Redesigning a nanobody against a Phytophthora ENTH domain

The target is an ENTH domain-containing protein from Phytophthora kernoviae.

Target sequence: MNRQVLAEATSLHDGPVPVYLMEEIANTSKASARDAEKIADFMLGRLNKSNLNVKLKALQIISFCIREGGPAFTEAIREEEQELSAYLRT

Starting nanobody, numbered sequentially: DVQLVESGGGLVQPGGSLRLSCAASESISDDDIMAWYRQGPGEQRELVAVILSGGFKFYADSVKGRFTISRDNAKNMVYLLMSNLRPEDTAVYYCNRLNQRPWGQGTQVTVSS

Modelled complex:
Amino acid sequence: MNRQVLAEATSLHDGPVPVYLMEEIANTSKASARDAEKIADFMLGRLNKSNLNVKLKALQIISFCIREGGPAFTEAIREEEQELSAYLRT
Amino acid sequence: DVQLVESGGGLVQPGGSLRLSCAASESISDDDIMAWYRQGPGEQRELVAVILSGGFKFYADSVKGRFTISRDNAKNMVYLLMSNLRPEDTAVYYCNRLNQRPWGQGTQVTVSS
């Protein structure tokens, strides 16, 4: 998956994430476990951006891909959530 | 349209704890993205905590390790457990579905020594 497509899907522009982009991202995550992991890492990185709209778009895509994407995507999200929780424990 | 009513705010000393509640007028599903936001004096509204499909949770860096979001879909409730509160946590806290309008009234949290 081209990082420019992922950047456009989470852009600063007002308006919803285009459905065709969310479907393309989810389909890519089903077709390739490597791409699913890269997409997950990209979206998790977008959550650290200061702009609220970027964060909200990334969260919409993450939620969409948990429901409609490949299992490798969900596993990548779970691993990052668990690692973060372990960090905060101490 | 879902009506969301926040409660549980108040005045608390630094280091204290509060639990905020968000009551929904309609069913909340596991597919809904539910979030807590806050807006401090003279500041823009910021995303504080979110709970996604499958129970995945994400937090703003400023609150990680101190705040916990949860939900009880059977009761149509979303919660924010806040601990080790700091003066900079002073804000009006809002519960909402992700990117949904309009906003509720919010609940005021004031952390002051």

All structures and binding effects here are computed estimates, not measurements.

1. The binder's F58, in CDR2, rests against target L44 and L47. If the starting design acquires F58I, which way does binding move? Prediction: downward. I58 touches only target L47, so the smaller side chain probably cannot span both leucines. The start remains the working design.

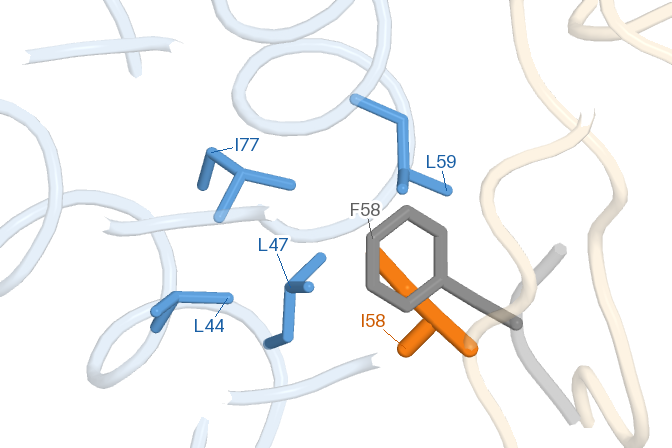
F58I near target L44, L47, L59 and I77, with the old side chain gray, the new one orange and target residues blue. The close-ups each come from a single predicted structure, whose polar contacts are dashed; the description keeps to bonds found in a majority of the models.

2. The binder's F56, in CDR2, lies against target I66, T74, I77, R78 and E81. Would F56M loosen or tighten the nanobody's hold on the target? Prediction: the hold loosens. Methionine misses I66 and T74, and nearby hydrogen bonds to target S63 and E81 disappear. A broad ring seems to brace this loop better than a flexible chain.

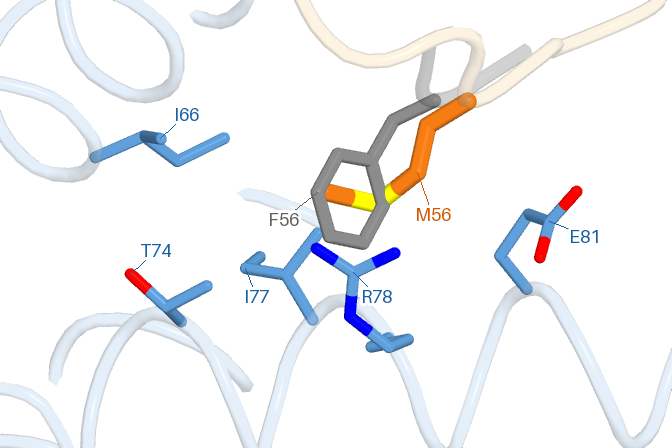
F56M with target I66, T74, I77, R78 and E81.

3. The binder's S29, in CDR1, has no lasting contact with the target. Is S29D worth ordering? Prediction: binding stays about the same. Aspartate also makes no stable contact, so its charge apparently finds no partner. S29 stays.

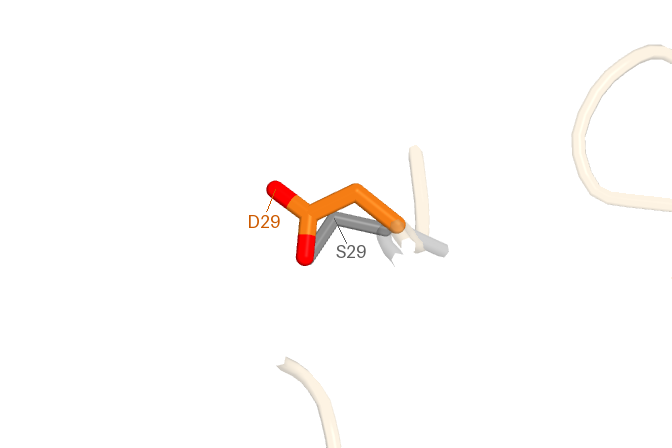
S29D, with no target residue near enough to draw.

4. The binder's F56 covers the patch around target I77, and F58 meets target L44 and L47. Does F56M+F58M sacrifice binding strength? Prediction: yes, a great deal. M56 again misses I66 and T74, while M58 only grazes its hydrophobic neighbours. The drop exceeds that of F56M alone, suggesting that both rings matter.

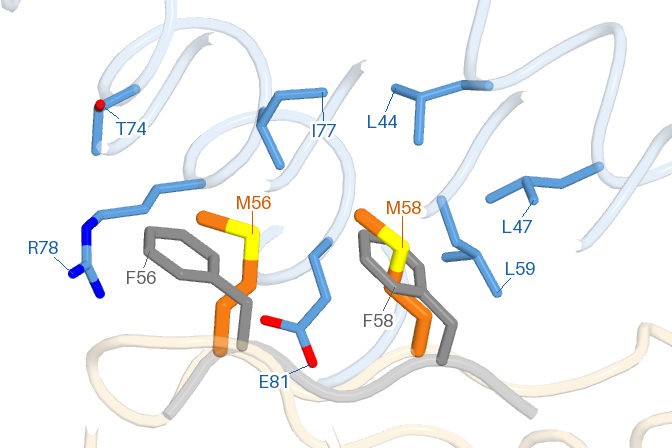
F56M+F58M with target L44, L47, L59, T74, I77, R78 and E81.

5. The binder's K57, in CDR2, hydrogen-bonds to target E81 through its backbone. What does K57R do to affinity? Prediction: nothing discernible. Arginine forms a salt bridge with E81 but also approaches the positive target R89, so attraction and repulsion may cancel. K57 stays.

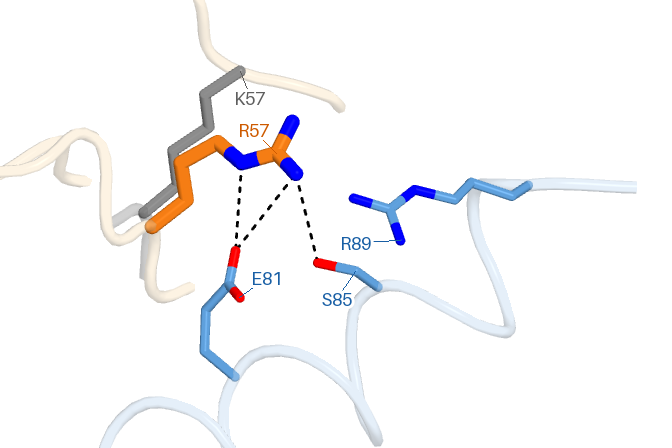
K57R with target E81, S85 and R89.

6. The binder's L98, in CDR3, touches target L56 and L59. Would you keep L98I or drop it? Prediction: keep it; binding improves. Isoleucine holds on to L56 and trades L59 for Q60, which does not by itself explain the gain. This becomes the working design.

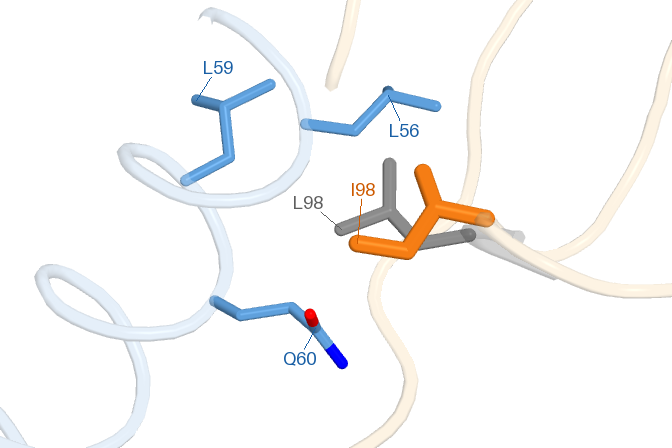
L98I with target L56, L59 and Q60.

7. The binder's S53, in CDR2, hydrogen-bonds to target S63 and touches R67, while F56 covers the I77 patch. Where does S53A+F56I take binding? Prediction: downward. A53 has no lasting contact, and I56, like methionine, misses target I66 and T74. Either loss could be responsible, and neither swap is kept.

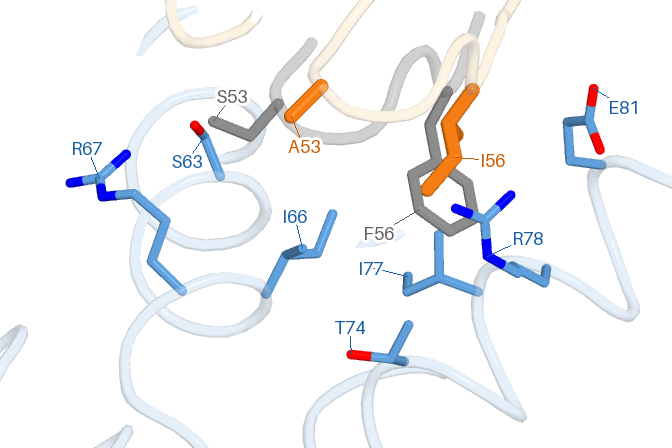
S53A+F56I with target S63, I66, R67, T74, I77, R78 and E81.

8. The binder's L52, in CDR2, nestles against target L59 and I62. Would L52N help or hurt? Prediction: binding is far worse. The model cannot place this binder reliably. Asparagine is close to leucine in size, so the likely problem is a polar amide facing a hydrophobic surface.

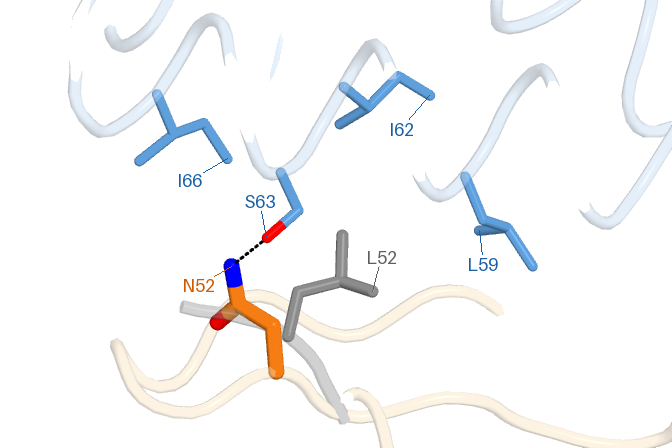
L52N with target L59, I62, S63 and I66.

9. The binder's S53 meets target S63 and R67, and N99, in CDR3, hydrogen-bonds to target Q60. Would S53R+N99F bind better or worse than the working design? Prediction: better. F99 spreads over target G15, P16, L56 and K57, and R53 lies along target I66 and R67 despite sharing the latter's charge. Added packing plausibly outweighs the lost hydrogen bonds, though neither swap can be credited alone. Both enter the working design.

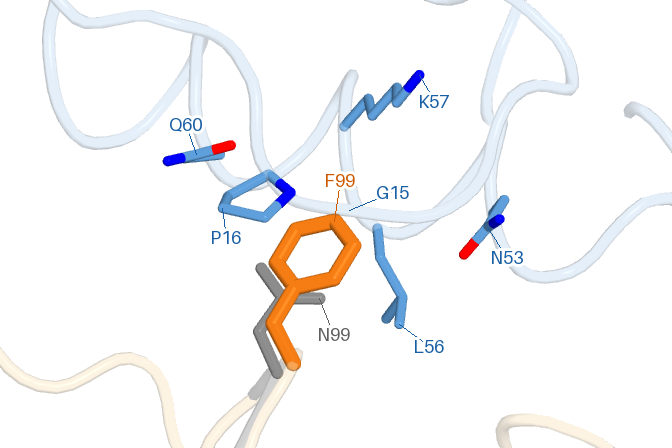
N99F with target G15, P16, N53, L56, K57 and Q60.

10. The binder's R53 leans on target I66 and R67, and F56 now touches I66, I77, R78 and E81. Does R53Y+F56W sacrifice strength? Prediction: no, strength improves. Y53 rests on R67 and makes a backbone hydrogen bond to target S63. W56 gives up E81 but adds target T74 and L88. Relief of charge repulsion and a wider ring may both help, and the pair joins the working design.

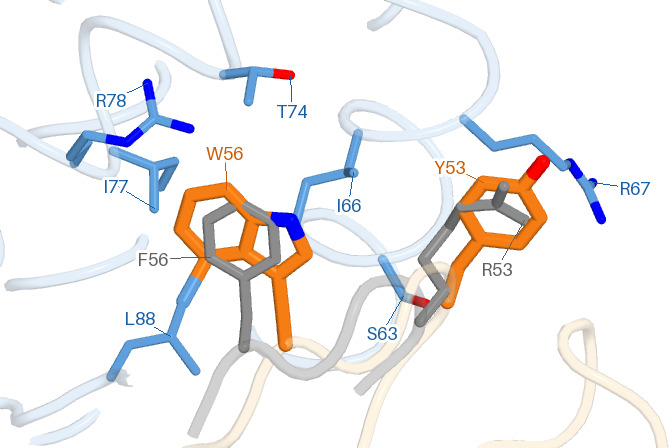
R53Y+F56W with target S63, I66, R67, T74, I77, R78 and L88.

11. The binder's K57 only brushes target E81, Y87, L88 and R89, while F99 covers target G15, P16, L56 and K57. How does K57F+F99S affect affinity? Prediction: it decreases. F57 merely grazes E81, and S99 hardly reaches target L56 and Q60. Losing the ring at 99 is the likelier cause, though the swaps are not tested separately.

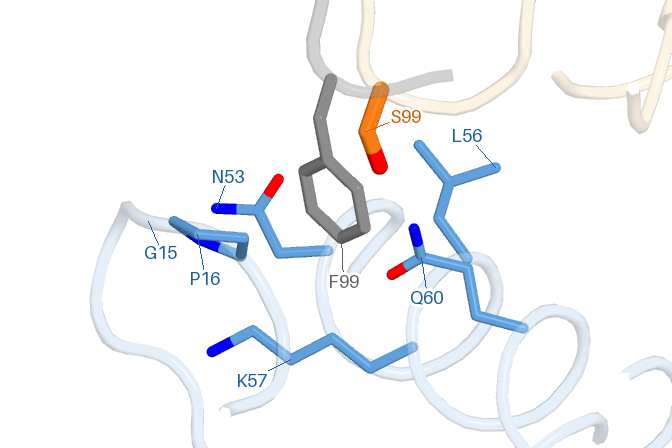
F99S with target G15, P16, N53, L56, K57 and Q60.

12. The binder's I33, in CDR1, touches target Q60 and S63, and Y53 engages S63 and R67. Keep I33L+Y53D or drop it? Prediction: drop it; binding suffers badly. L33 loses Q60, and D53 scarcely meets S63 or R67. Aspartate forms no salt bridge with that arginine, so it seems a poor trade for the ring, although I33L may share the blame.

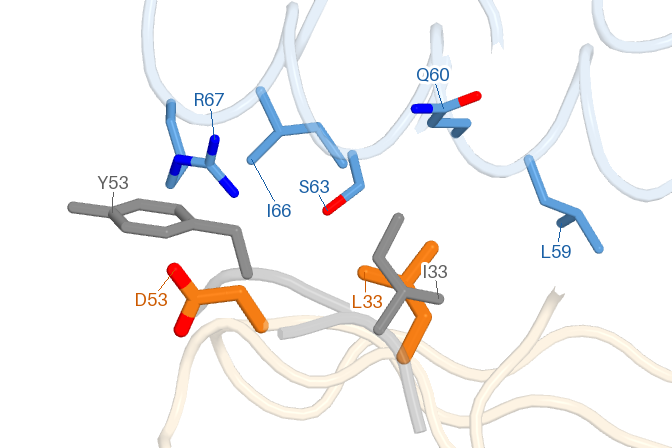
I33L+Y53D with target L59, Q60, S63, I66 and R67.

13. The binder's I33 sits on target Q60 and S63, while G55, in CDR2, has no lasting contact. Which way does I33V+G55H move binding? Prediction: sharply downward. V33 meets target L59 instead, and H55 reaches target L84, S85 and L88, hydrogen-bonding to S85. But the binder repositions, its D31 losing a salt bridge to target R67 and its L52 leaving target I62. The new contacts apparently cannot make up for the displaced ones.

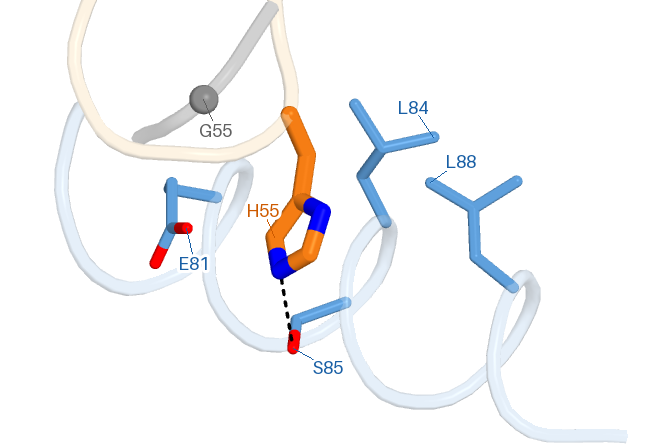
G55H with target E81, L84, S85 and L88, the old binder overlaid on the new pose.

14. The binder's Y53 rests on target R67, its backbone bonded to S63. Would Y53F strengthen or weaken binding? Prediction: neither. Phenylalanine preserves both interactions and adds target I66, suggesting that the hydroxyl is dispensable. The working design retains Y53.

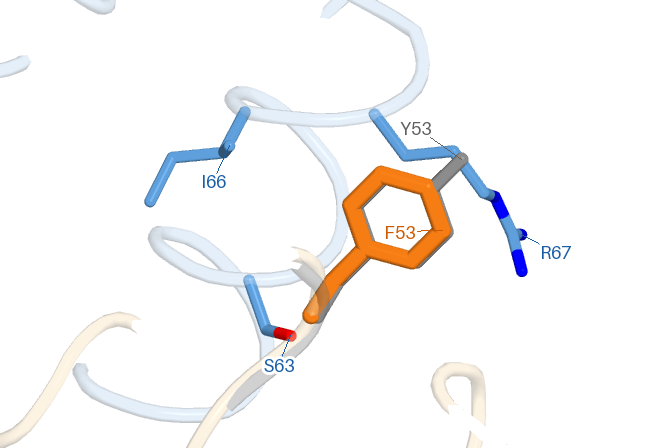
Y53F with target S63, I66 and R67.

15. The binder's L52 touches target L59, I62 and S63, and F99 covers target G15, P16, L56 and K57. Is L52Y+F99M worth ordering? Prediction: no, binding drops steeply. No dependable binding arrangement emerges. Tyrosine may be too bulky for the leucine's place, but removing the ring at 99 could also contribute.

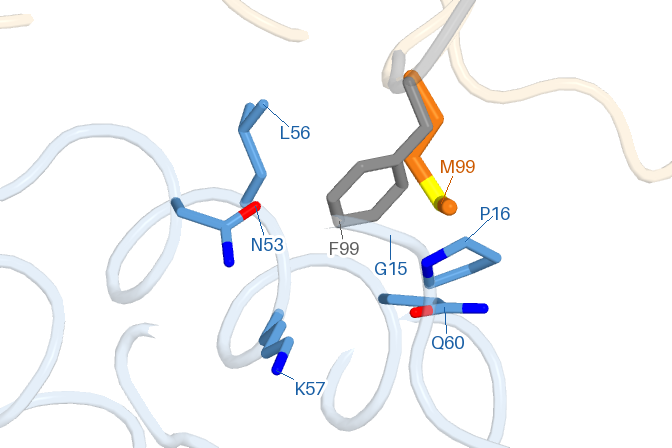
F99M with target G15, P16, N53, L56, K57 and Q60, the variant overlaid on the earlier design's pose.

16. The binder's I33 contacts target Q60 and S63, and I98 contacts target L56. Does I33P+I98G cost binding strength? Prediction: yes, heavily. P33 only skims S63, and G98 has no stable contact. The binder shifts, and its L52 leaves target L59 and I62. Both swaps remove packing and alter backbone flexibility, so either could unseat it.

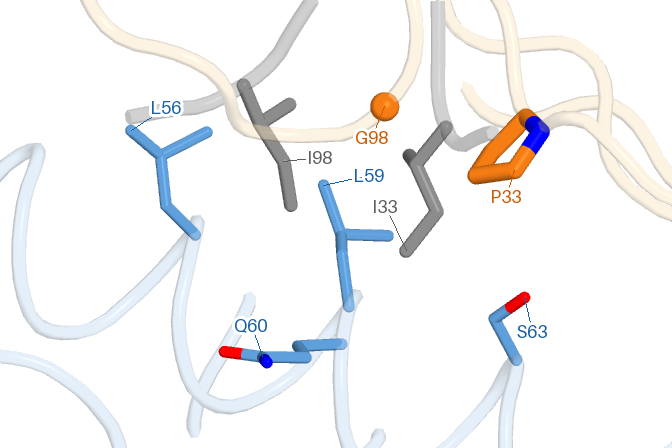
I33P+I98G with target L56, L59, Q60 and S63.

17. The binder's Y53 lies on target R67, with its backbone hydrogen bond to S63. What does Y53S do to affinity? Prediction: it decreases. Serine keeps that bond, still touches R67 and adds hydrogen bonds to both residues. The ring's broad face therefore seems worth more here than extra polar contacts, and Y53 stays.

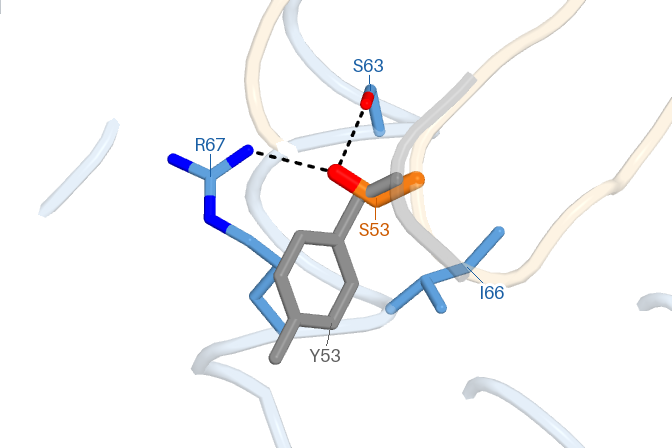
Y53S with target S63, I66 and R67.

The best design overall is design 10, carrying S53Y+F56W+L98I+N99F. It is predicted to bind far better than the start, through a confidently modelled interface.

Final sequence: DVQLVESGGGLVQPGGSLRLSCAASESISDDDIMAWYRQGPGEQRELVAVILYGGWKFYADSVKGRFTISRDNAKNMVYLLMSNLRPEDTAVYYCNRIFQRPWGQGTQVTVSS

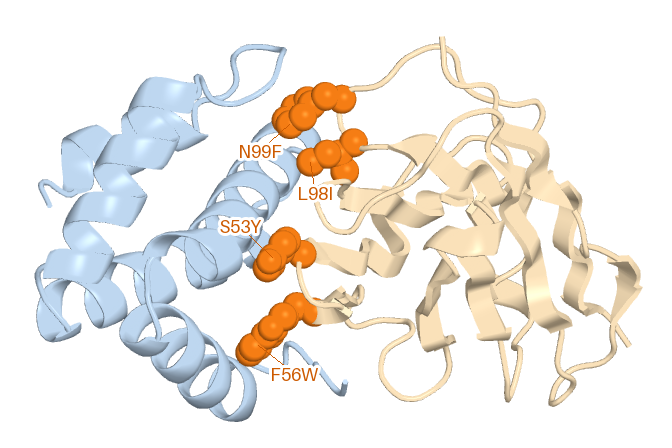
The final complex, with the target pale blue, the binder pale orange and side chains that differ from the start as orange spheres.

What does this target want? The predictions favor hydrophobic coverage of its helices, chiefly by CDR2. They favor leucine at binder position 52 against target L59 and I62, tyrosine or phenylalanine at 53 against target R67, tryptophan at 56 across target I66, T74, I77, R78 and L88, and phenylalanine at 58 against target L44 and L47. In CDR3, they favor isoleucine at 98 on target L56 and probably phenylalanine at 99, reaching target G15 and P16. The binder's I33 and G55 seem best left alone, though they are changed only in paired swaps.

The predictions argue against a polar residue at binder position 52 and against replacing the aromatic rings with smaller or more flexible side chains. The charged swaps at binder positions 29 and 57 bring no predicted gain, and extra hydrogen bonds do not appear to repay lost packing.